# A two-helix minibinder against a Rhynchosporium ABM domain protein

We start with a minibinder of 63 residues, whose two helices lie against an ABM domain-containing protein from Rhynchosporium. Every structure and binding outcome here is a prediction, with no measured affinity behind it.

The target, possibly one domain of the full protein: MVSTLTEIVCLVLKPGINITGSSDAAKTWDECVSLIQSQPGYIGSTYGPTMEDPLMYEWFIDWTSATSREAFGRSPDFMPFKTRLESFNASICCYHVPFNLAATIFTLNFPVVQLVTFFAVSPQMLSNVREFITAIGRSDQCYGGVCGESLESNIRWSGDGRRGTVVALLIGWESKESHTAFEETDVYKESIELLEEEGVAYKGQETVHVHFKMAIDFEGLI

The starting binder: MDEDEESESLKEKIELYLEIREMVMELRDKYLEDGGSGSTEDYFDGKDKLLEKIDEKLEELLR

Folding the sequences together gives this model.
Amino acid sequence: MVSTLTEIVCLVLKPGINITGSSDAAKTWDECVSLIQSQPGYIGSTYGPTMEDPLMYEWFIDWTSATSREAFGRSPDFMPFKTRLESFNASICCYHVPFNLAATIFTLNFPVVQLVTFFAVSPQMLSNVREFITAIGRSDQCYGGVCGESLESNIRWSGDGRRGTVVALLIGWESKESHTAFEETDVYKESIELLEEEGVAYKGQETVHVHFKMAIDFEGLI
Amino acid sequence: MDEDEESESLKEKIELYLEIREMVMELRDKYLEDGGSGSTEDYFDGKDKLLEKIDEKLEELLR
């Protein structure tokens, strides 16, 4: 069993930027992908826009270990990578979560992935979210999820500036409407009580829905 | 590792991710879409087996 690490990168693109076409920004994005996919310890990555904000992208990068990610951060490739990424983004933030990788890859392959981020969590929050996943994961209207706690303890919540540890929760849905319909079920309403301790278990919460696809630069393979 | 070996290693990782994606899509198509023939219990059994297979493939890749 390998102790892998997922890096979660939230990108907010500058206004007017499109990274899916043939623009200069799209070429710079491809260069970023090409650079990171060549790094020792890179496994693979997925990315996509949120349904809530088309300029907001989530990028999940899987590393063999925290050590391999730290090595990239100290390498001569890191600053060129960071500079290129910053050139078309208004903001970038990231944190690292030791997800169960198989469960994460499974979940990210649903058409719509709900990412719930709990900010400045108490020590019990990860356990609460795990119980929530167990409770909803055997329903015939929800196909399960995966969660993990950030390695960082200084992640800032934009709502009040509070810093702390994050718990990230991923749930795969056939559609955003499937998720909304599930919220009307008794299973959800009973289970959500495990998460509803605002001010005690966490200080802030954000939810987005993402259309993920694999991040690959095929030209970087040559 | 020379450039050819690095390129083949990365290509193997990409191919593994694409294979896993296909397996997940097949599971969803068989059990979760309209017209699926399996039960909810068969879905969860299939998911558990798929997760084990993904773990095995990841261990082979990352060895």

Helix 1 runs from the target's L221 and I216, past M214 and N109, to P111 and E174. Helix 2 begins by the target loop holding D140 and Y143, then travels back along the target helix carrying F106 and A102. Each mutant is made from the best design so far, which we call the reference, and compared with it.

## Helix 2 and the target's Y143 loop

Our first mutant is Y43K, which replaces a binder tyrosine resting against the target's F106 and Y143. Computed binding goes down. The mutant has no reliable placement on the target, so we can only infer that a charged, flexible lysine is a poor substitute for a ring among aromatic neighbours.

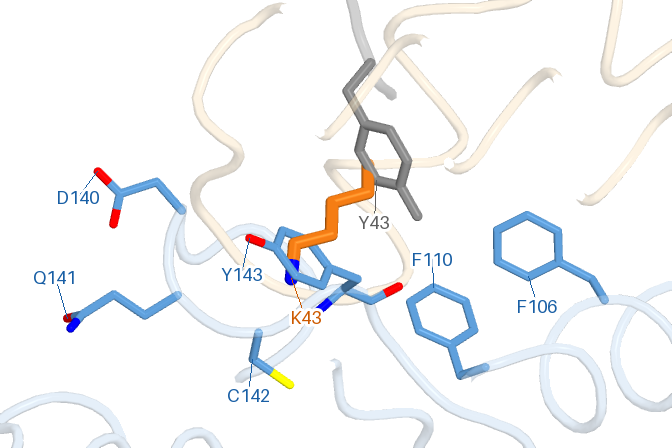
Y43K laid onto the reference pose near target F106 and Y143, with the old side chain gray, the new one orange and target residues blue. Throughout, dashed lines are the polar contacts of just the one model drawn; some don't hold up in repeat predictions, and the text doesn't count them.

E41W puts a tryptophan in place of a binder glutamate that has no consistent target partner. The result is a predicted loss, and the binding pose becomes uncertain. The contacts don't explain this, though added bulk or the missing charge could matter.

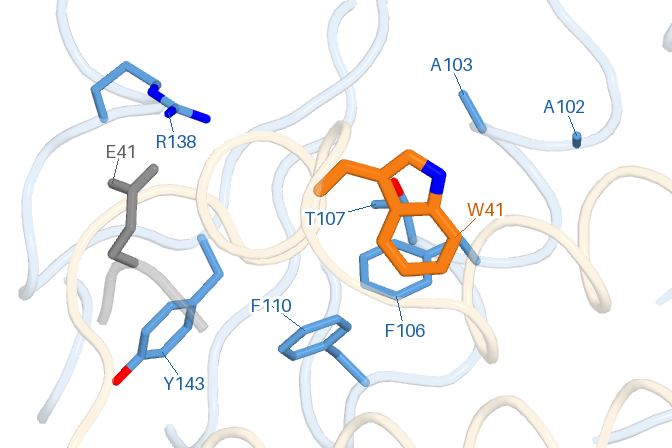
E41W laid onto the reference pose, with target residues including F106, R138 and Y143.

Next door, T40D changes a threonine that leans on the target's D140. Here computed binding falls. There is no dependable pose to inspect, but placing one carboxylate beside another plausibly causes repulsion.

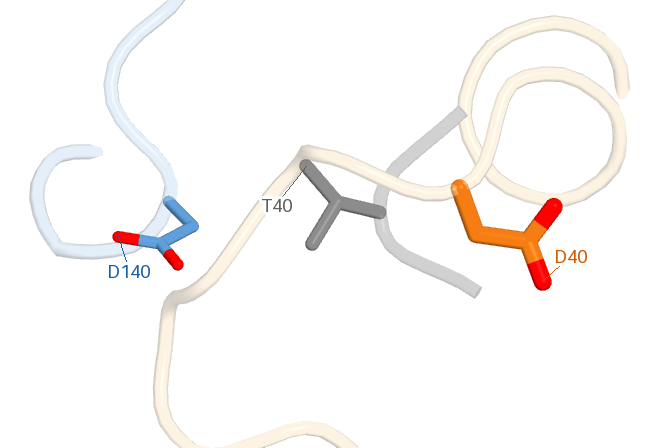
T40D laid onto the reference pose beside target D140.

## Around the target's F106 and N109

Now take L50D, at one of several binder leucines touching the target's F106. Computed binding is about the same, and we keep the starting design. The aspartate makes no lasting contact, and the binder shifts. Among other changes, its L18 and R21 reach target I216 and M214, while its Y17 loses a hydrogen bond to target D62. These gains and losses may roughly cancel.

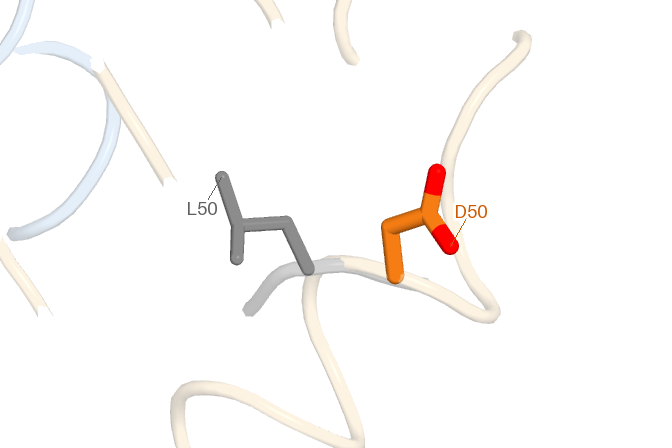
L50D, with the old binder laid onto the new pose and no target residue near enough to draw.

L50Y exchanges that same leucine beside target F106 for a tyrosine. This is a predicted loss, with no trustworthy pose. Since aspartate is tolerated, the trouble seems more likely to be fitting a large ring than giving up the leucine.

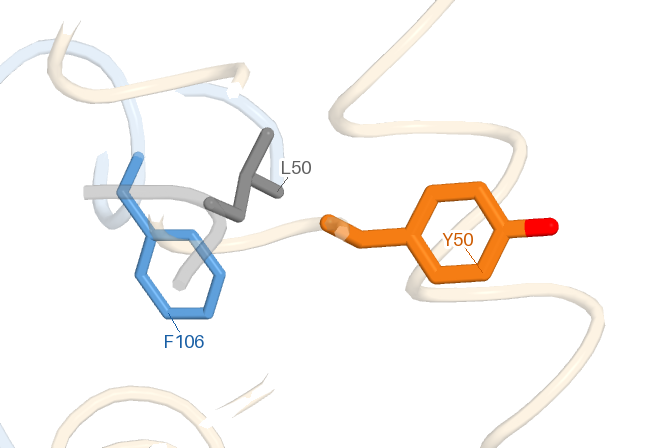
L50Y laid onto the reference pose next to target F106.

On helix 1, we have Y17A+R21F. The tyrosine lies across target I43, G44, I105 and M214 and hydrogen-bonds to D62, while the arginine touches and hydrogen-bonds to target N109. Computed binding drops, and the binder cannot be placed with confidence. Cutting a broad ring down to a methyl group is a plausible cause, but this pair does not separate the two swaps.

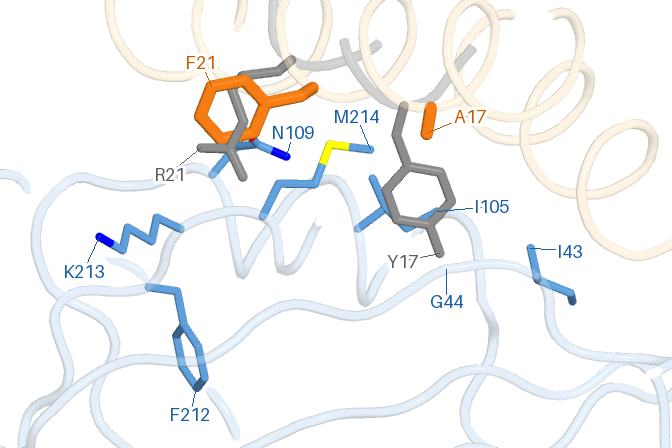
Y17A+R21F laid onto the reference pose, with target residues including I43, I105, N109 and M214.

## The ends of the binder

K11P brings proline into helix 1, at a lysine that only grazes target L221. Predicted binding is essentially unchanged, so the swap is not kept. The proline finds no regular partner, and binder L62 loses touch with target V2. Proline usually strains a helix, but any such cost does not show here.

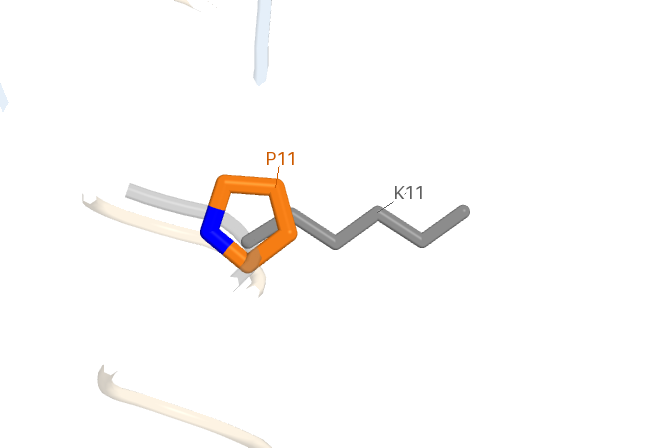
K11P, with no target residue near enough to draw.

At the other end of the chain is E59D+L62M. The glutamate brushes target M1, and the leucine sits against target V2 and I43. Computed binding holds about level, and the reference stands. The aspartate has no stable contact, while the methionine settles against target T4 and T64, apparently trading one modest patch for another.

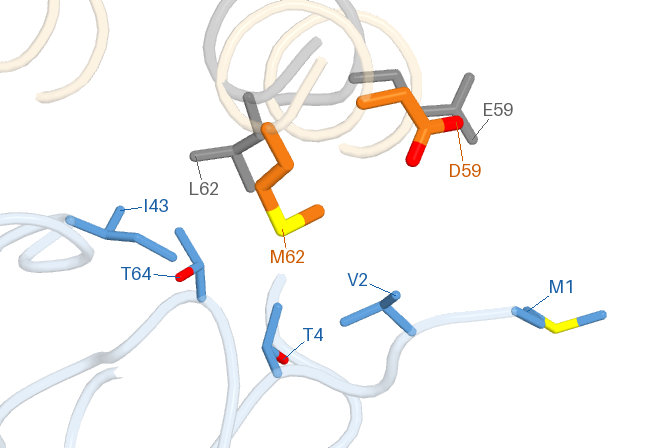
E59D+L62M with target M1, V2, T4, I43 and T64.

## The binding face of helix 1

L27F enlarges a binder leucine that touches target F106. We get a predicted gain, and this mutant becomes the reference. The phenylalanine keeps the same partner, and ring against ring may simply make a better fit. Elsewhere, binder R21 picks up target M214, while binder K13 and T40 lose their packing against target I43 and D140.

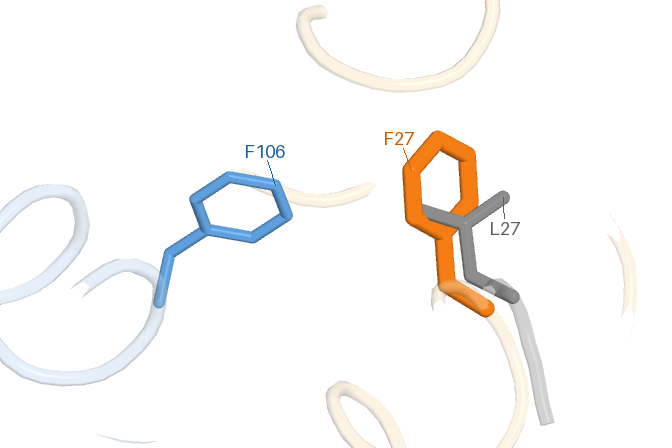
L27F beside target F106.

With F27 in place, L10A+L50I alters two leucines, the first touching target Q37 and L221 and the second target F106. Computed binding goes down, and no convincing pose emerges. Alanine may leave the target's L221 poorly covered, and the beta-branched isoleucine may suit the helix less well. Either swap could be responsible.

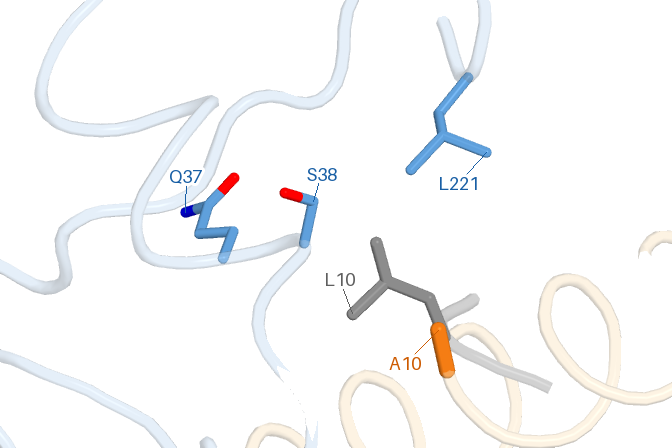
The L10A swap with target Q37, S38 and L221.

R21F+Y31V replaces the arginine now lying against target N109 and M214, along with a tyrosine that has no persistent target contact. Computed binding goes up sharply, and both swaps join F27 in the reference.

The binder's F21 spreads over target T46, I105, N109 and M214, and its V31 meets target Y143. Binder Y17 gives up target D62 and I105 and hydrogen-bonds to the backbone of target S45, while binder L32 and L61 gain target P111 and I43. A likely reading is that nonpolar side chains now cover more of the target without burying a charge, though we cannot divide the credit between the swaps. R21F also appears in the earlier loss with Y17A, so its company evidently matters.

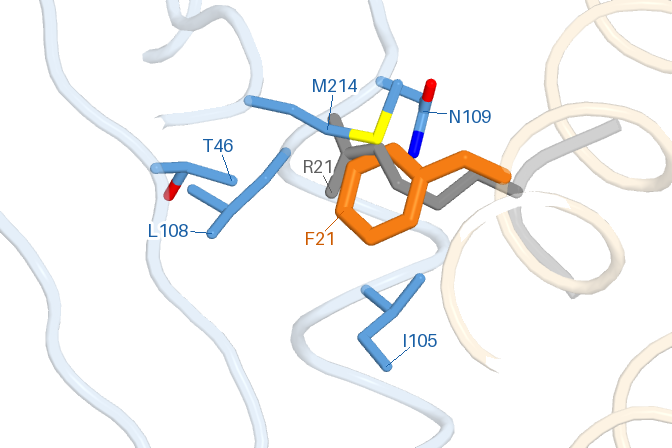
The R21F swap among target T46, I105, L108, N109 and M214.

## The flanks at the target's Y143 and L221

In this reference, binder K11 just skims target I222, and binder Y43 rests on target Y143. K11I+Y43K changes both, and the predicted loss is large. The isoleucine hardly reaches target L221. The new lysine still touches target Y143 and hydrogen-bonds to the backbone of S139 and C142, but binder L32 comes away from target P111. Given our first mutant, suspicion falls on Y43K, though this pair cannot settle it.

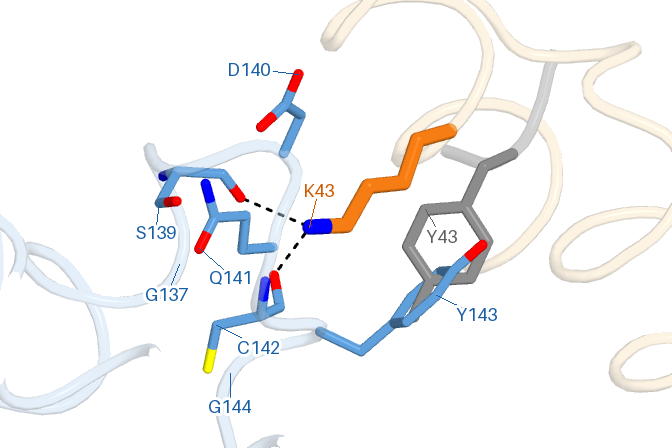
The Y43K swap of K11I+Y43K, with target residues including S139, C142 and Y143.

L32K places a lysine where leucine contacts target P111, Y143 and E174. Computed binding falls steeply. The lysine forms a salt bridge with target E174, as does binder R28, but position 32 no longer touches the proline or the tyrosine. Salt bridges near solvent often contribute little, and these probably cannot repay the lost nonpolar packing.

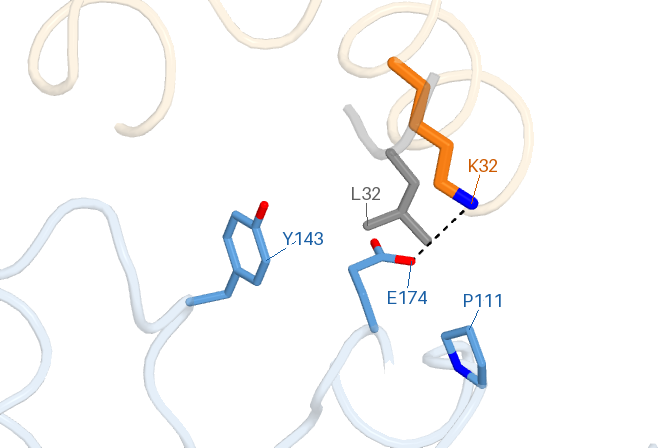
L32K with target P111, Y143 and E174.

L32K+Y43K replaces that leucine and the binder tyrosine together, both of them neighbours of target Y143. The outcome is a predicted loss, of ordinary size. Binder K32 lies against target E174 and forms a salt bridge with it, K43 bonds to the backbone of target S139 and C142, and binder F44 loses target R138. New polar contacts again seem a poor exchange, although they don't explain why the pair costs less than L32K alone.

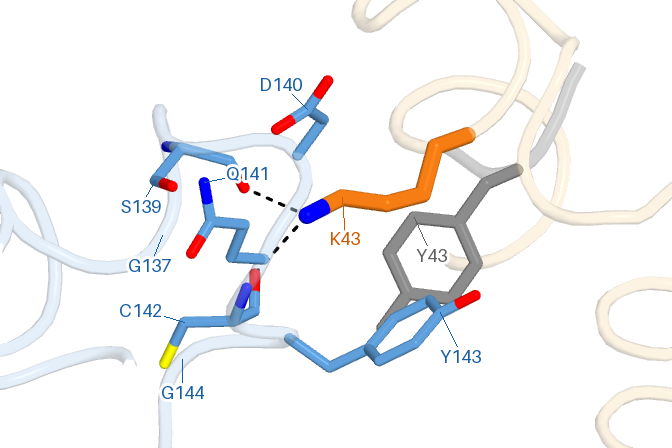
The Y43K swap of L32K+Y43K, with target residues including S139, C142 and Y143.

I14R+M23K changes an isoleucine that spans target I216 and L221, and a methionine with no settled target contact. This brings a large predicted loss. The arginine retains only I216, and the lysine finds no steady partner. Binder L10 also loses target L221, and binder Y17 loses its bond to target S45. A charge probably disrupts this hydrophobic patch, but M23K may contribute too.

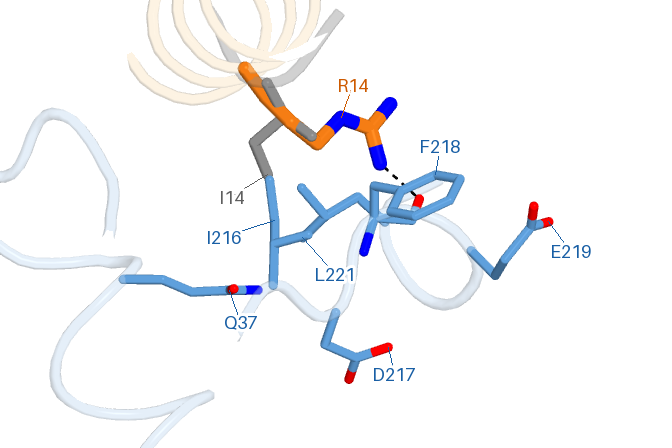
The I14R swap, with target residues including I216, F218 and L221.

Now consider Y43K alone in the current reference, where the tyrosine's partner is target Y143. Computed binding goes down by a wide margin. The lysine keeps that partner and bonds to the backbone of target S139 and C142. However, binder L32 loses target P111 and Y143, and binder Y17 loses its bond to target S45. New contacts from binder F27 and R28 apparently fail to compensate, which suggests that the tyrosine helps organize the packing around it.

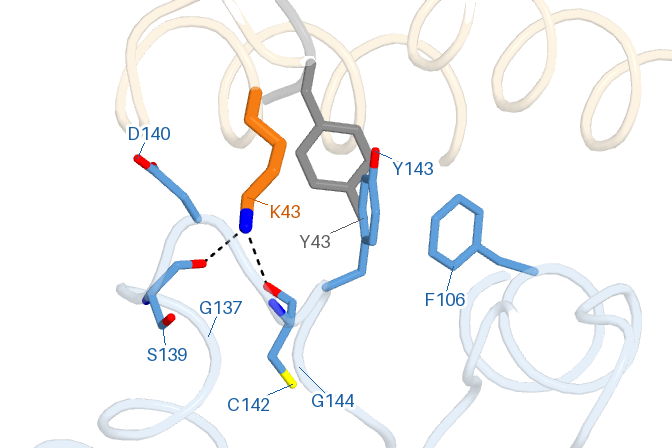
Y43K with target residues including F106, S139, C142 and Y143.

## The whole interface

The best design overall is L27F+R21F+Y31V, with a confidently modelled interface and computed binding far above that of the start.

Its sequence: MDEDEESESLKEKIELYLEIFEMVMEFRDKVLEDGGSGSTEDYFDGKDKLLEKIDEKLEELLR

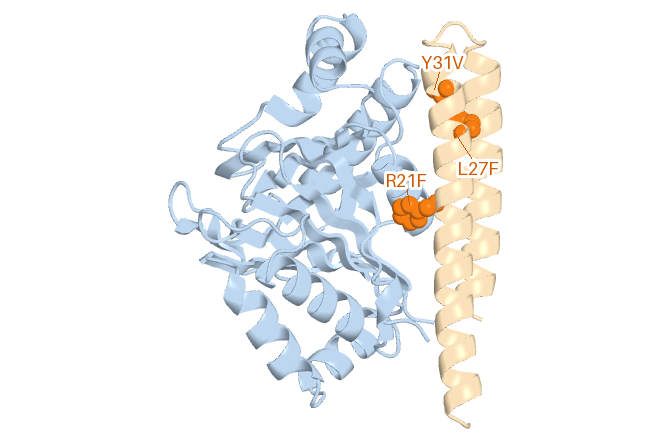
The final complex, with the target pale blue, the binder pale orange and the side chains of F21, F27 and V31 as orange spheres.

So what does this target want? The predictions favor a long, mostly nonpolar face with aromatic rings at its centre. Phenylalanine at binder position 27 meets target F106, supported by binder V24, K47 and L51. Phenylalanine at 21 and valine at 31 are favored as a pair, covering the target's I105 and M214 region and its Y143. Near that target tyrosine, the predictions favor keeping the binder's L32 and Y43. They also point to keeping binder Y17 over target I43 and M214, and aliphatic residues at 10 and 14 against target L221, though that evidence comes from paired swaps.

Binder positions 11, 59 and 62 appear more forgiving, and position 50 accepts aspartate but not tyrosine. The predictions argue against aspartate at 40, tryptophan at 41, lysine at 32 or 43, and probably arginine at 14. Around the target's Y143, they favor preserving close nonpolar packing, even when a replacement offers a salt bridge or hydrogen bonds.